# Editing a nanobody against a Planctomycetota copper-binding protein

How can one binder suit a surface that mixes greasy side chains with charged ones? This site, on a copper-binding protein from Planctomycetota, sets methionines, leucine and phenylalanine among lysines, arginine and acidic residues. Burying nonpolar groups generally pays, while burying polar groups costs energy unless they find partners.

Target: MQTSRRLLTLGIILGLGLAAGCQRGPSGKDAKGQSYELKGKVTAVDLKKPAVTLDHQDIPGLMKAMQMEFRVEDAKLLEGIKPGDEVKGELVKEDSGPVITRLQKTVREP

Starting nanobody: DVQLQASGGGSVQAGGSLRLSCVASQNISSFYSMGWYRQVPGSQRERVALIWGPLTFYAGSVEGRFTISRDNAKNSIYLQMNNLKPEDSAVYYCRADGKDSYWGQGTQVTVSS

Predicted starting complex, target first:
């Protein structure tokens, strides 16, 4: 008799090596228009996603300073933005997660 | 071509637990976010849980009872569902958002009182 074996070829695990555990985001209703100020330094730009990776400052009420990729609402927001630029902007909560809706270069005041 | 395969649904009595799994055909670190949605016939799909970067978000109706998690090494996300209620009965779908958005096939969860 034939044994049918459904082998999901899962790569064996390795475990939890990456200890960067998920944190619970702020509790709250999915209110349209809830927004956060964003400031940081650009480390990468992807015009096709479109997205920008920022080494961002603390975002009060959302998350601590870290480096991560943010989707942008419109690729035009990335025009003229390059790695190394200091930027400020706005994140707005949407169904697939926060998305950048405003982004502009800042110039350090002399 | 990204494929998402959801599994782990089934029938349980109210108060019970289930764990859903969603395995992606590619490295999930390439997605902007991943999450679980559910749909009851005649209604729109509603977001139940989301992982976005280092953060998780939950619908109010499941907060405290459901936990989403991610295992990058297994290209998977999970939904641990505790203290299930009849109103949690639905088809559950996983979703990934990156350059494009992808849905898994649904897995039925049925909670009887």
């Amino acid at each position: 008799m034939q044994t049918s074996r459904r082998l999901l070829t899962l790569g064996i695990i390795l475990g939890l090596g990456l200890a960067a555990g998920c944190q619970r985001g702020p509790s709250g209703k999915d209110a349209k228009g809830q927004s956060y100020e964003l400031k940081g330094k650009v480390t990468a730009v992807d015009l096709k996603k479109p997205a920008v990776t920022l080494d961002h400052q603390d975002i009060p009420g959302l998350m601590k300073a870290m480096q991560m990729e943010f989707r942008v609402e419109d690729a035009k927001l990335l025009e003229g933005i390059k790695p190394g630029d200091e930027v400020k902007g706005e994140l707005v909560k949407e169904d697939s997660g926060p998305v950048i809706t405003r982004l502009q270069k800042t110039v350090r005041e002399p | 071509d990204v494929q998402l395969q959801a599994s782990g649904g089934g029938s349980v009595q109210a108060g019970g637990s289930l764990r859903l799994s969603c395995v992606a055909s590619q490295n999930i670190s390439s997605f902007y976010s991943m999450g679980w949605y559910r749909q009851v016939p005649g209604s729109q799909r509603e977001r139940v849980a989301l992982i976005w970067g280092p953060l998780t978000f939950y619908a109010g109706s499941v907060e405290g009872r459901f936990t989403i998690s991610r295992d990058n090494a297994k290209n998977s996300i999970y939904l641990q569902m505790n203290n299930l209620k009849p109103e949690d009965s639905a088809v559950y779908y996983c979703r990934a958002d990156g350059k494009d958005s992808y849905w898994g096939q649904g897995t039925q969860v049925t909670v009887s009182s």

Each chain is numbered sequentially, without an antibody numbering scheme, and residues belong to the binder unless marked as the target's. Every structure and effect on binding here is a computational prediction, not a measurement. Each round edits the baseline, the best design so far.

## Round 1: S33T

Is S33T a gain-of-affinity substitution?

Prediction: No, it sharply reduces affinity. In CDR1, S33 hydrogen-bonds to the backbone of target S96. Threonine keeps the hydroxyl, yet the variant has no reliable binding pose. Its extra methyl may crowd a tight spot.

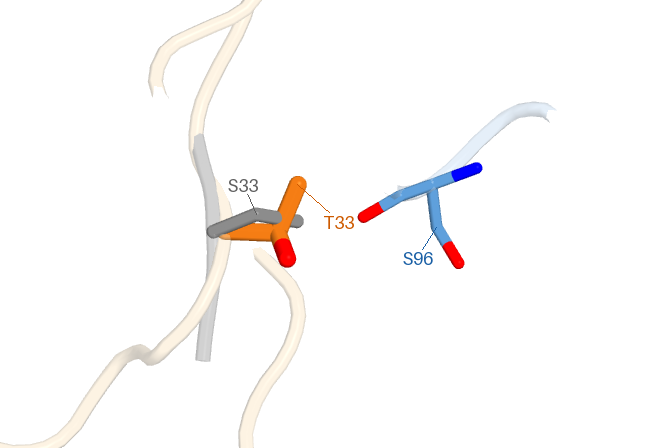
S33T is overlaid on the earlier pose near target S96, with the old side chain gray, the new one orange and target residues blue. Here and below, any dashes link polar atoms that lie close in one sampled model; the description keeps to bonds found in a majority of the models.

## Round 2: T56L

Does T56L strengthen or weaken the complex?

Prediction: It weakens it. Neither residue at this CDR2 position makes lasting contact with the target, and W52 even gains a hydrogen bond to the backbone of target P98. The contacts do not explain the loss.

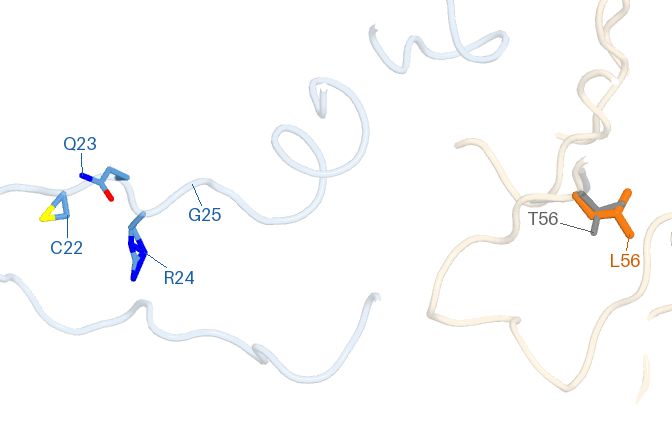
T56L is shown with target C22, Q23, R24 and G25.

## Round 3: W52E and P54R

What do W52E and P54R together do to affinity?

Prediction: They lower it greatly. In CDR2, W52 lies against target M63, M68, F70, G97 and P98, while P54 meets target M63, M66 and M68. With both replaced, no credible pose emerges. Charges probably suit this oily patch poorly, though neither edit can be blamed alone.

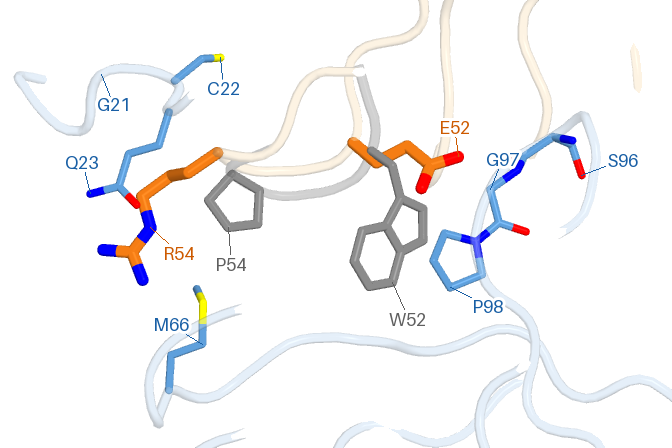
W52E and P54R are overlaid on the earlier pose near target M66, S96, G97 and P98.

## Round 4: P54E and T56A

Do P54E and T56A add up to a gain in affinity?

Prediction: No, affinity falls steeply. The binder adopts a different pose, in which E54 leaves the methionines to contact target L62 and share a backbone hydrogen bond with it. A56 only grazes target K93. Losing proline's nonpolar, rigid ring is a plausible cause, but the edits are not separated.

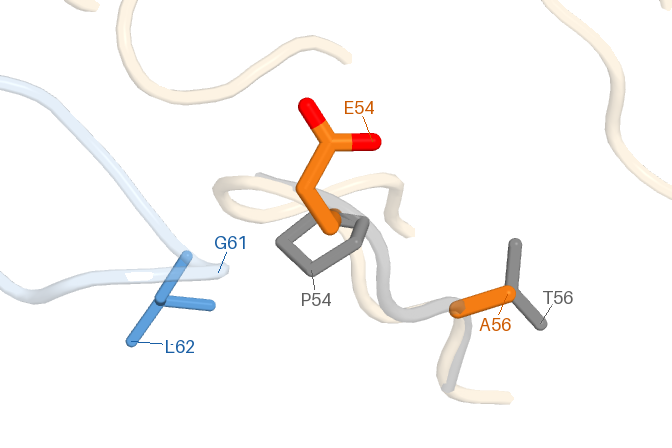
P54E and T56A are shown near target G61 and L62, with the old binder overlaid on the new pose.

## Round 5: L55F

Does L55F tighten or loosen the complex?

Prediction: It loosens it considerably. L55 in CDR2 rests against target L62, whereas the phenylalanine variant cannot be placed with confidence. Both side chains are hydrophobic, so the ring's size or shape may be the obstacle.

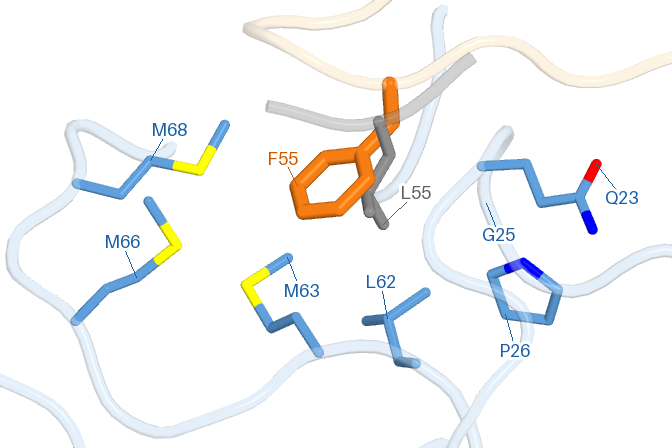
L55F is shown with target L62, M63, M66 and M68.

## Round 6: Y58L and K99R

What happens to affinity with Y58L and K99R?

Prediction: It rises. Position 58 in CDR2 has no stable target contact before or after. In CDR3, K99 lies against target K49, while R99 merely brushes target K48, K49 and R71. The pose shifts, F57 reaches target L62, and the G98 backbone hydrogen-bonds to target R71. These additions may explain the gain, which belongs to the pair. Both edits join the baseline.

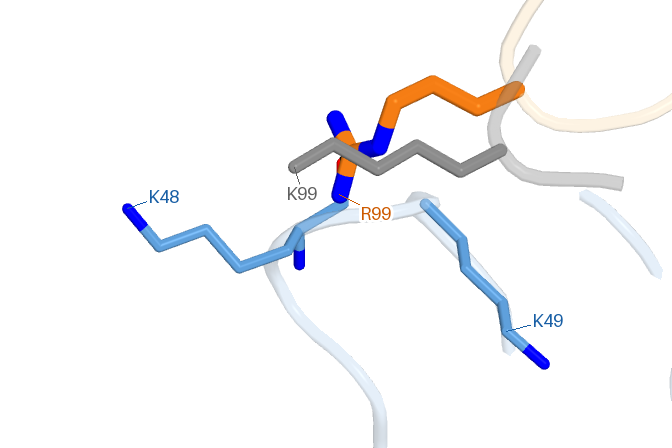
K99R is shown with target K48 and K49.

## Round 7: D97N

Is D97N a gain-of-affinity substitution?

Prediction: Yes, affinity improves. Both side chains at this CDR3 position sit against target S96. Target D95 now forms a salt bridge with binder R95, and framework Y37 contacts and hydrogen-bonds to that same aspartate, although W52 loses target G97. Removing a negative charge while keeping the shape may ease the approach to this acidic loop. D97N joins the baseline.

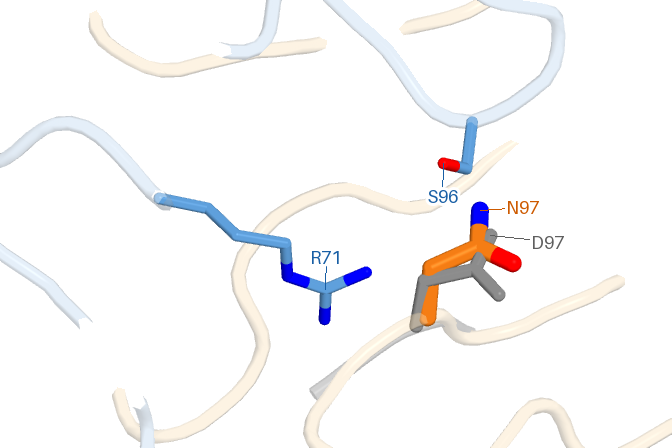
D97N is shown with target R71 and S96.

## Round 8: G53Q and R99T

Do G53Q and R99T strengthen or weaken the complex?

Prediction: They weaken it greatly. Q53 in CDR2 skims target M68 as glycine does, and T99 keeps only a light touch on target K49. The pose shifts, and Y32 loses target F70 along with its hydrogen bonds to the backbone of target R71 and P98. Either edit could be displacing CDR1.

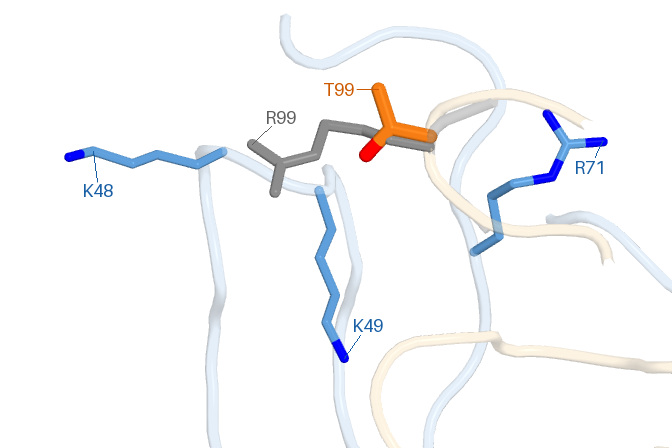
R99T is shown with target K48, K49 and R71.

## Round 9: W52F

What does W52F do to affinity?

Prediction: It lowers it sharply. Phenylalanine retains target M68, F70 and P98 but loses target M63 as the pose shifts. Tryptophan's larger ring system seems necessary to span this hydrophobic patch.

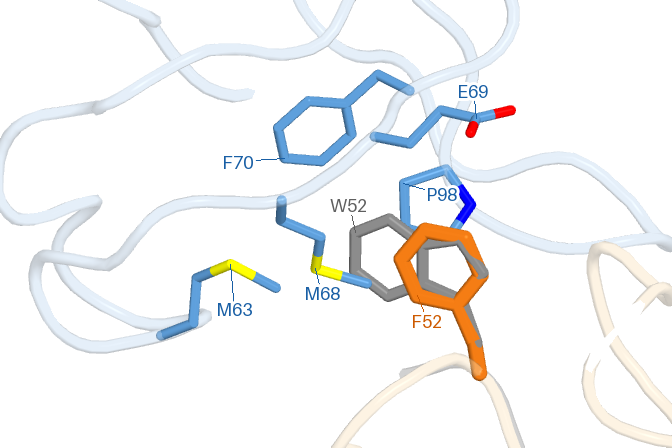
W52F is shown near target M63, M68, F70 and P98, with the old binder overlaid on the new pose.

## Round 10: N97L

Does N97L bring a gain in affinity?

Prediction: No, it brings a large loss. Leucine keeps target S96 and adds target R71. However, Y32 gives up target F70 and both earlier hydrogen bonds, gaining one to the backbone of target P50. A greasy side chain apparently disturbs CDR1, so neutrality alone seems insufficient at position 97.

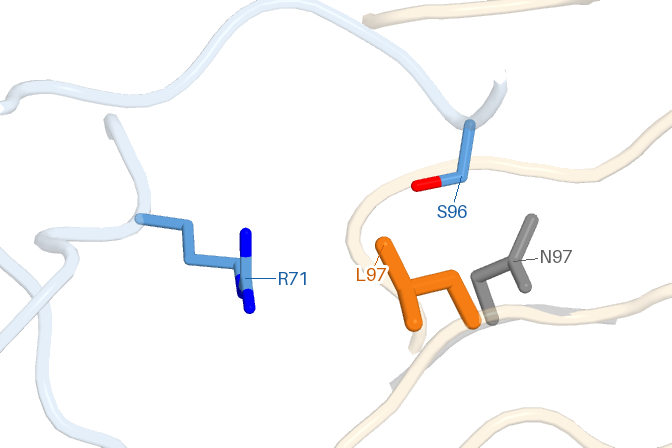
N97L is shown with target R71 and S96.

## Round 11: Y32F

Does Y32F strengthen or weaken the complex?

Prediction: It strengthens it. Removing the hydroxyl costs hydrogen bonds to the backbone of target R71 and P98, but the ring keeps target F70 and R71 and adds target K49, A51 and E69. The S30 backbone bonds to target K49 and W52 reaches target L62, while R47 loses a backbone bond with target E94. Broader packing seems to outweigh the lost bonds. Y32F joins the baseline.

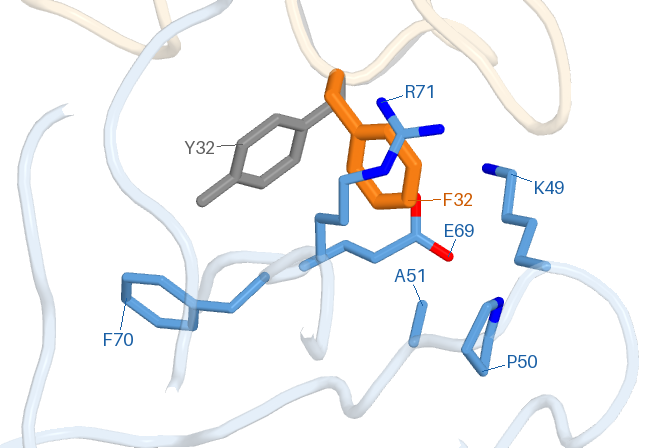
Y32F is shown near target K49, A51, E69, F70 and R71, with the old binder overlaid on the new pose.

## Round 12: L50S

How does L50S affect affinity?

Prediction: It lowers it greatly. L50 in CDR2 presses on target S96, whereas serine only grazes target D95. In the shifted pose, Y37 stops packing against target D95, and W52 trades target L62 and M63 for target G97. Leucine's bulk probably supports both parts of the interface.

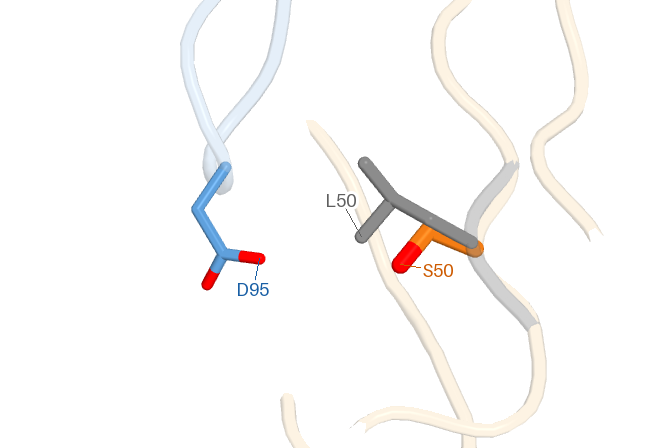
L50S is shown near target D95, with the old binder overlaid on the new pose.

## Round 13: S33D and R99K

Do S33D and R99K yield a gain in affinity?

Prediction: No, they reduce it. D33 contacts target P98 in place of serine's hydrogen bond to target S96, and K99 only brushes target K48 and K49. As the pose shifts, S30 loses target K49, and Y37 exchanges its hold on target D95's side chain for a backbone bond. R47 gains a salt bridge with target D30 and a backbone bond with target E94, evidently too little to compensate.

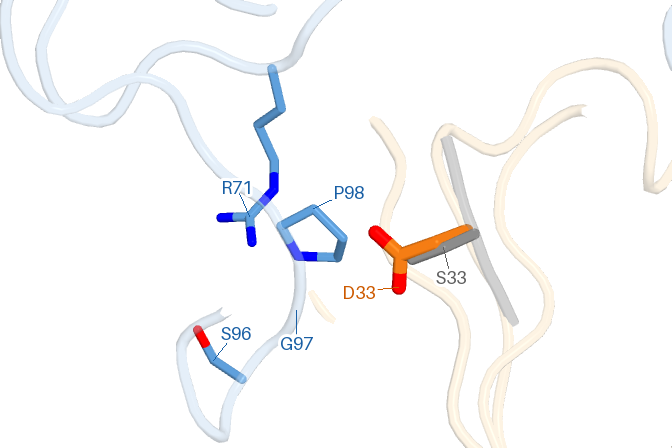
S33D is shown near target R71, S96, G97 and P98, with the old binder overlaid on the new pose.

## Round 14: R99K

Does R99K alone strengthen or weaken the complex?

Prediction: It does neither appreciably. The pose shifts, but lysine lies against target K49 as arginine does, and the baseline keeps R99. This points to S33D in round 13, perhaps because aspartate cannot donate serine's hydrogen bond. It also casts doubt on K99R as the source of round 6's gain, though the baseline has since changed.

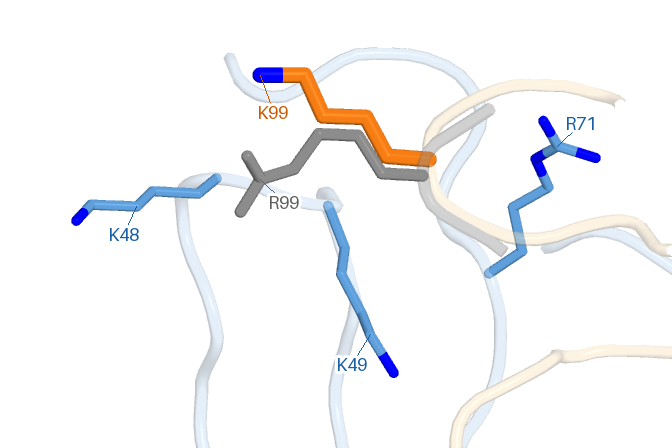
R99K is shown with target K48, K49 and R71.

## Round 15: F32Q

What does F32Q do to affinity?

Prediction: It lowers it steeply. Glutamine keeps target R71 and hydrogen-bonds to the backbone of target E69, but loses target K49, A51 and F70. S30 releases target K49, W52 swaps target L62 for target G97, and R47 regains its bond to target E94. The added hydrogen bonds apparently cannot replace an aromatic ring.

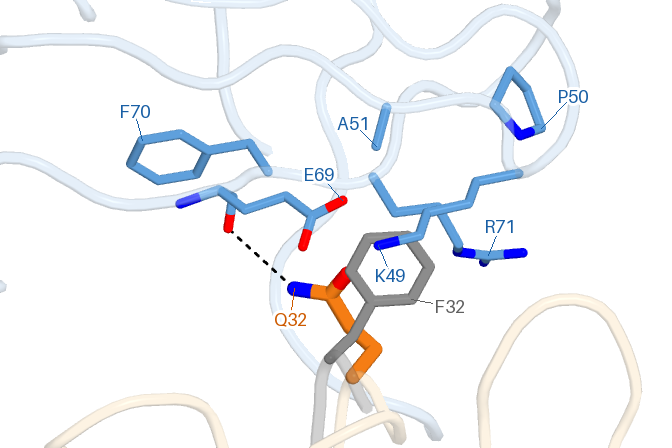
F32Q is shown with target K49, A51, E69, F70 and R71.

## Round 16: F57Y

Is F57Y a gain-of-affinity substitution?

Prediction: No, it greatly reduces affinity. F57 in CDR2 lies against target K93, while tyrosine finds no lasting contact. The pose shifts and W52 loses target L62, M63 and F70, despite a new R47 salt bridge with target D95 and an R99 bond to target K48's backbone. The hydroxyl may be hard to accommodate without unseating CDR2.

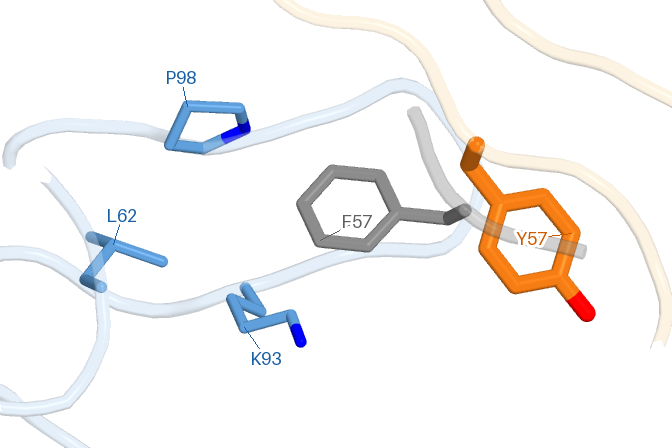
F57Y is shown with target L62, K93 and P98.

## The resulting design

The best design overall is the round 11 baseline, carrying Y32F, Y58L, D97N and K99R. It has a confidently modelled interface and is predicted to bind far better than the start.

Final nanobody: DVQLQASGGGSVQAGGSLRLSCVASQNISSFFSMGWYRQVPGSQRERVALIWGPLTFLAGSVEGRFTISRDNAKNSIYLQMNNLKPEDSAVYYCRANGRDSYWGQGTQVTVSS

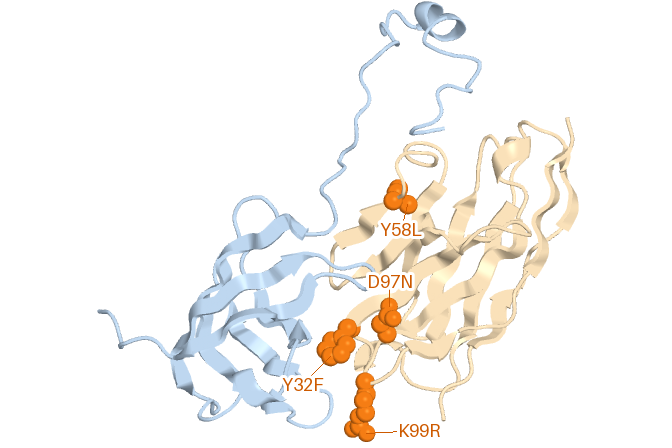
The final complex shows the target in pale blue, the binder in pale orange and the side chains that differ from the start as orange spheres.

## What this target wants

The predictions favor a closely fitted hydrophobic core. W52, P54 and L55 together cover target L62, M63, M66, M68, F70 and P98, with the large tryptophan spanning most of them. Beside them, phenylalanine is preferred at 32, against target F70 and R71, and at 57, against target K93.

At the target's D95–S96 loop, the predictions favor small, hydrogen-bonding S33, bulky L50 and neutral, polar N97, with binder Y37, R47 and R95 engaging target D95. Position 99 accepts arginine or lysine.

They argue against charges in the hydrophobic patch, smaller side chains at 50 or 52, larger ones at 33 or 55, leucine at 56 or 97, and hydroxyls on the rings at 32 or 57. Above all, avoid trading core packing for an extra hydrogen bond or salt bridge.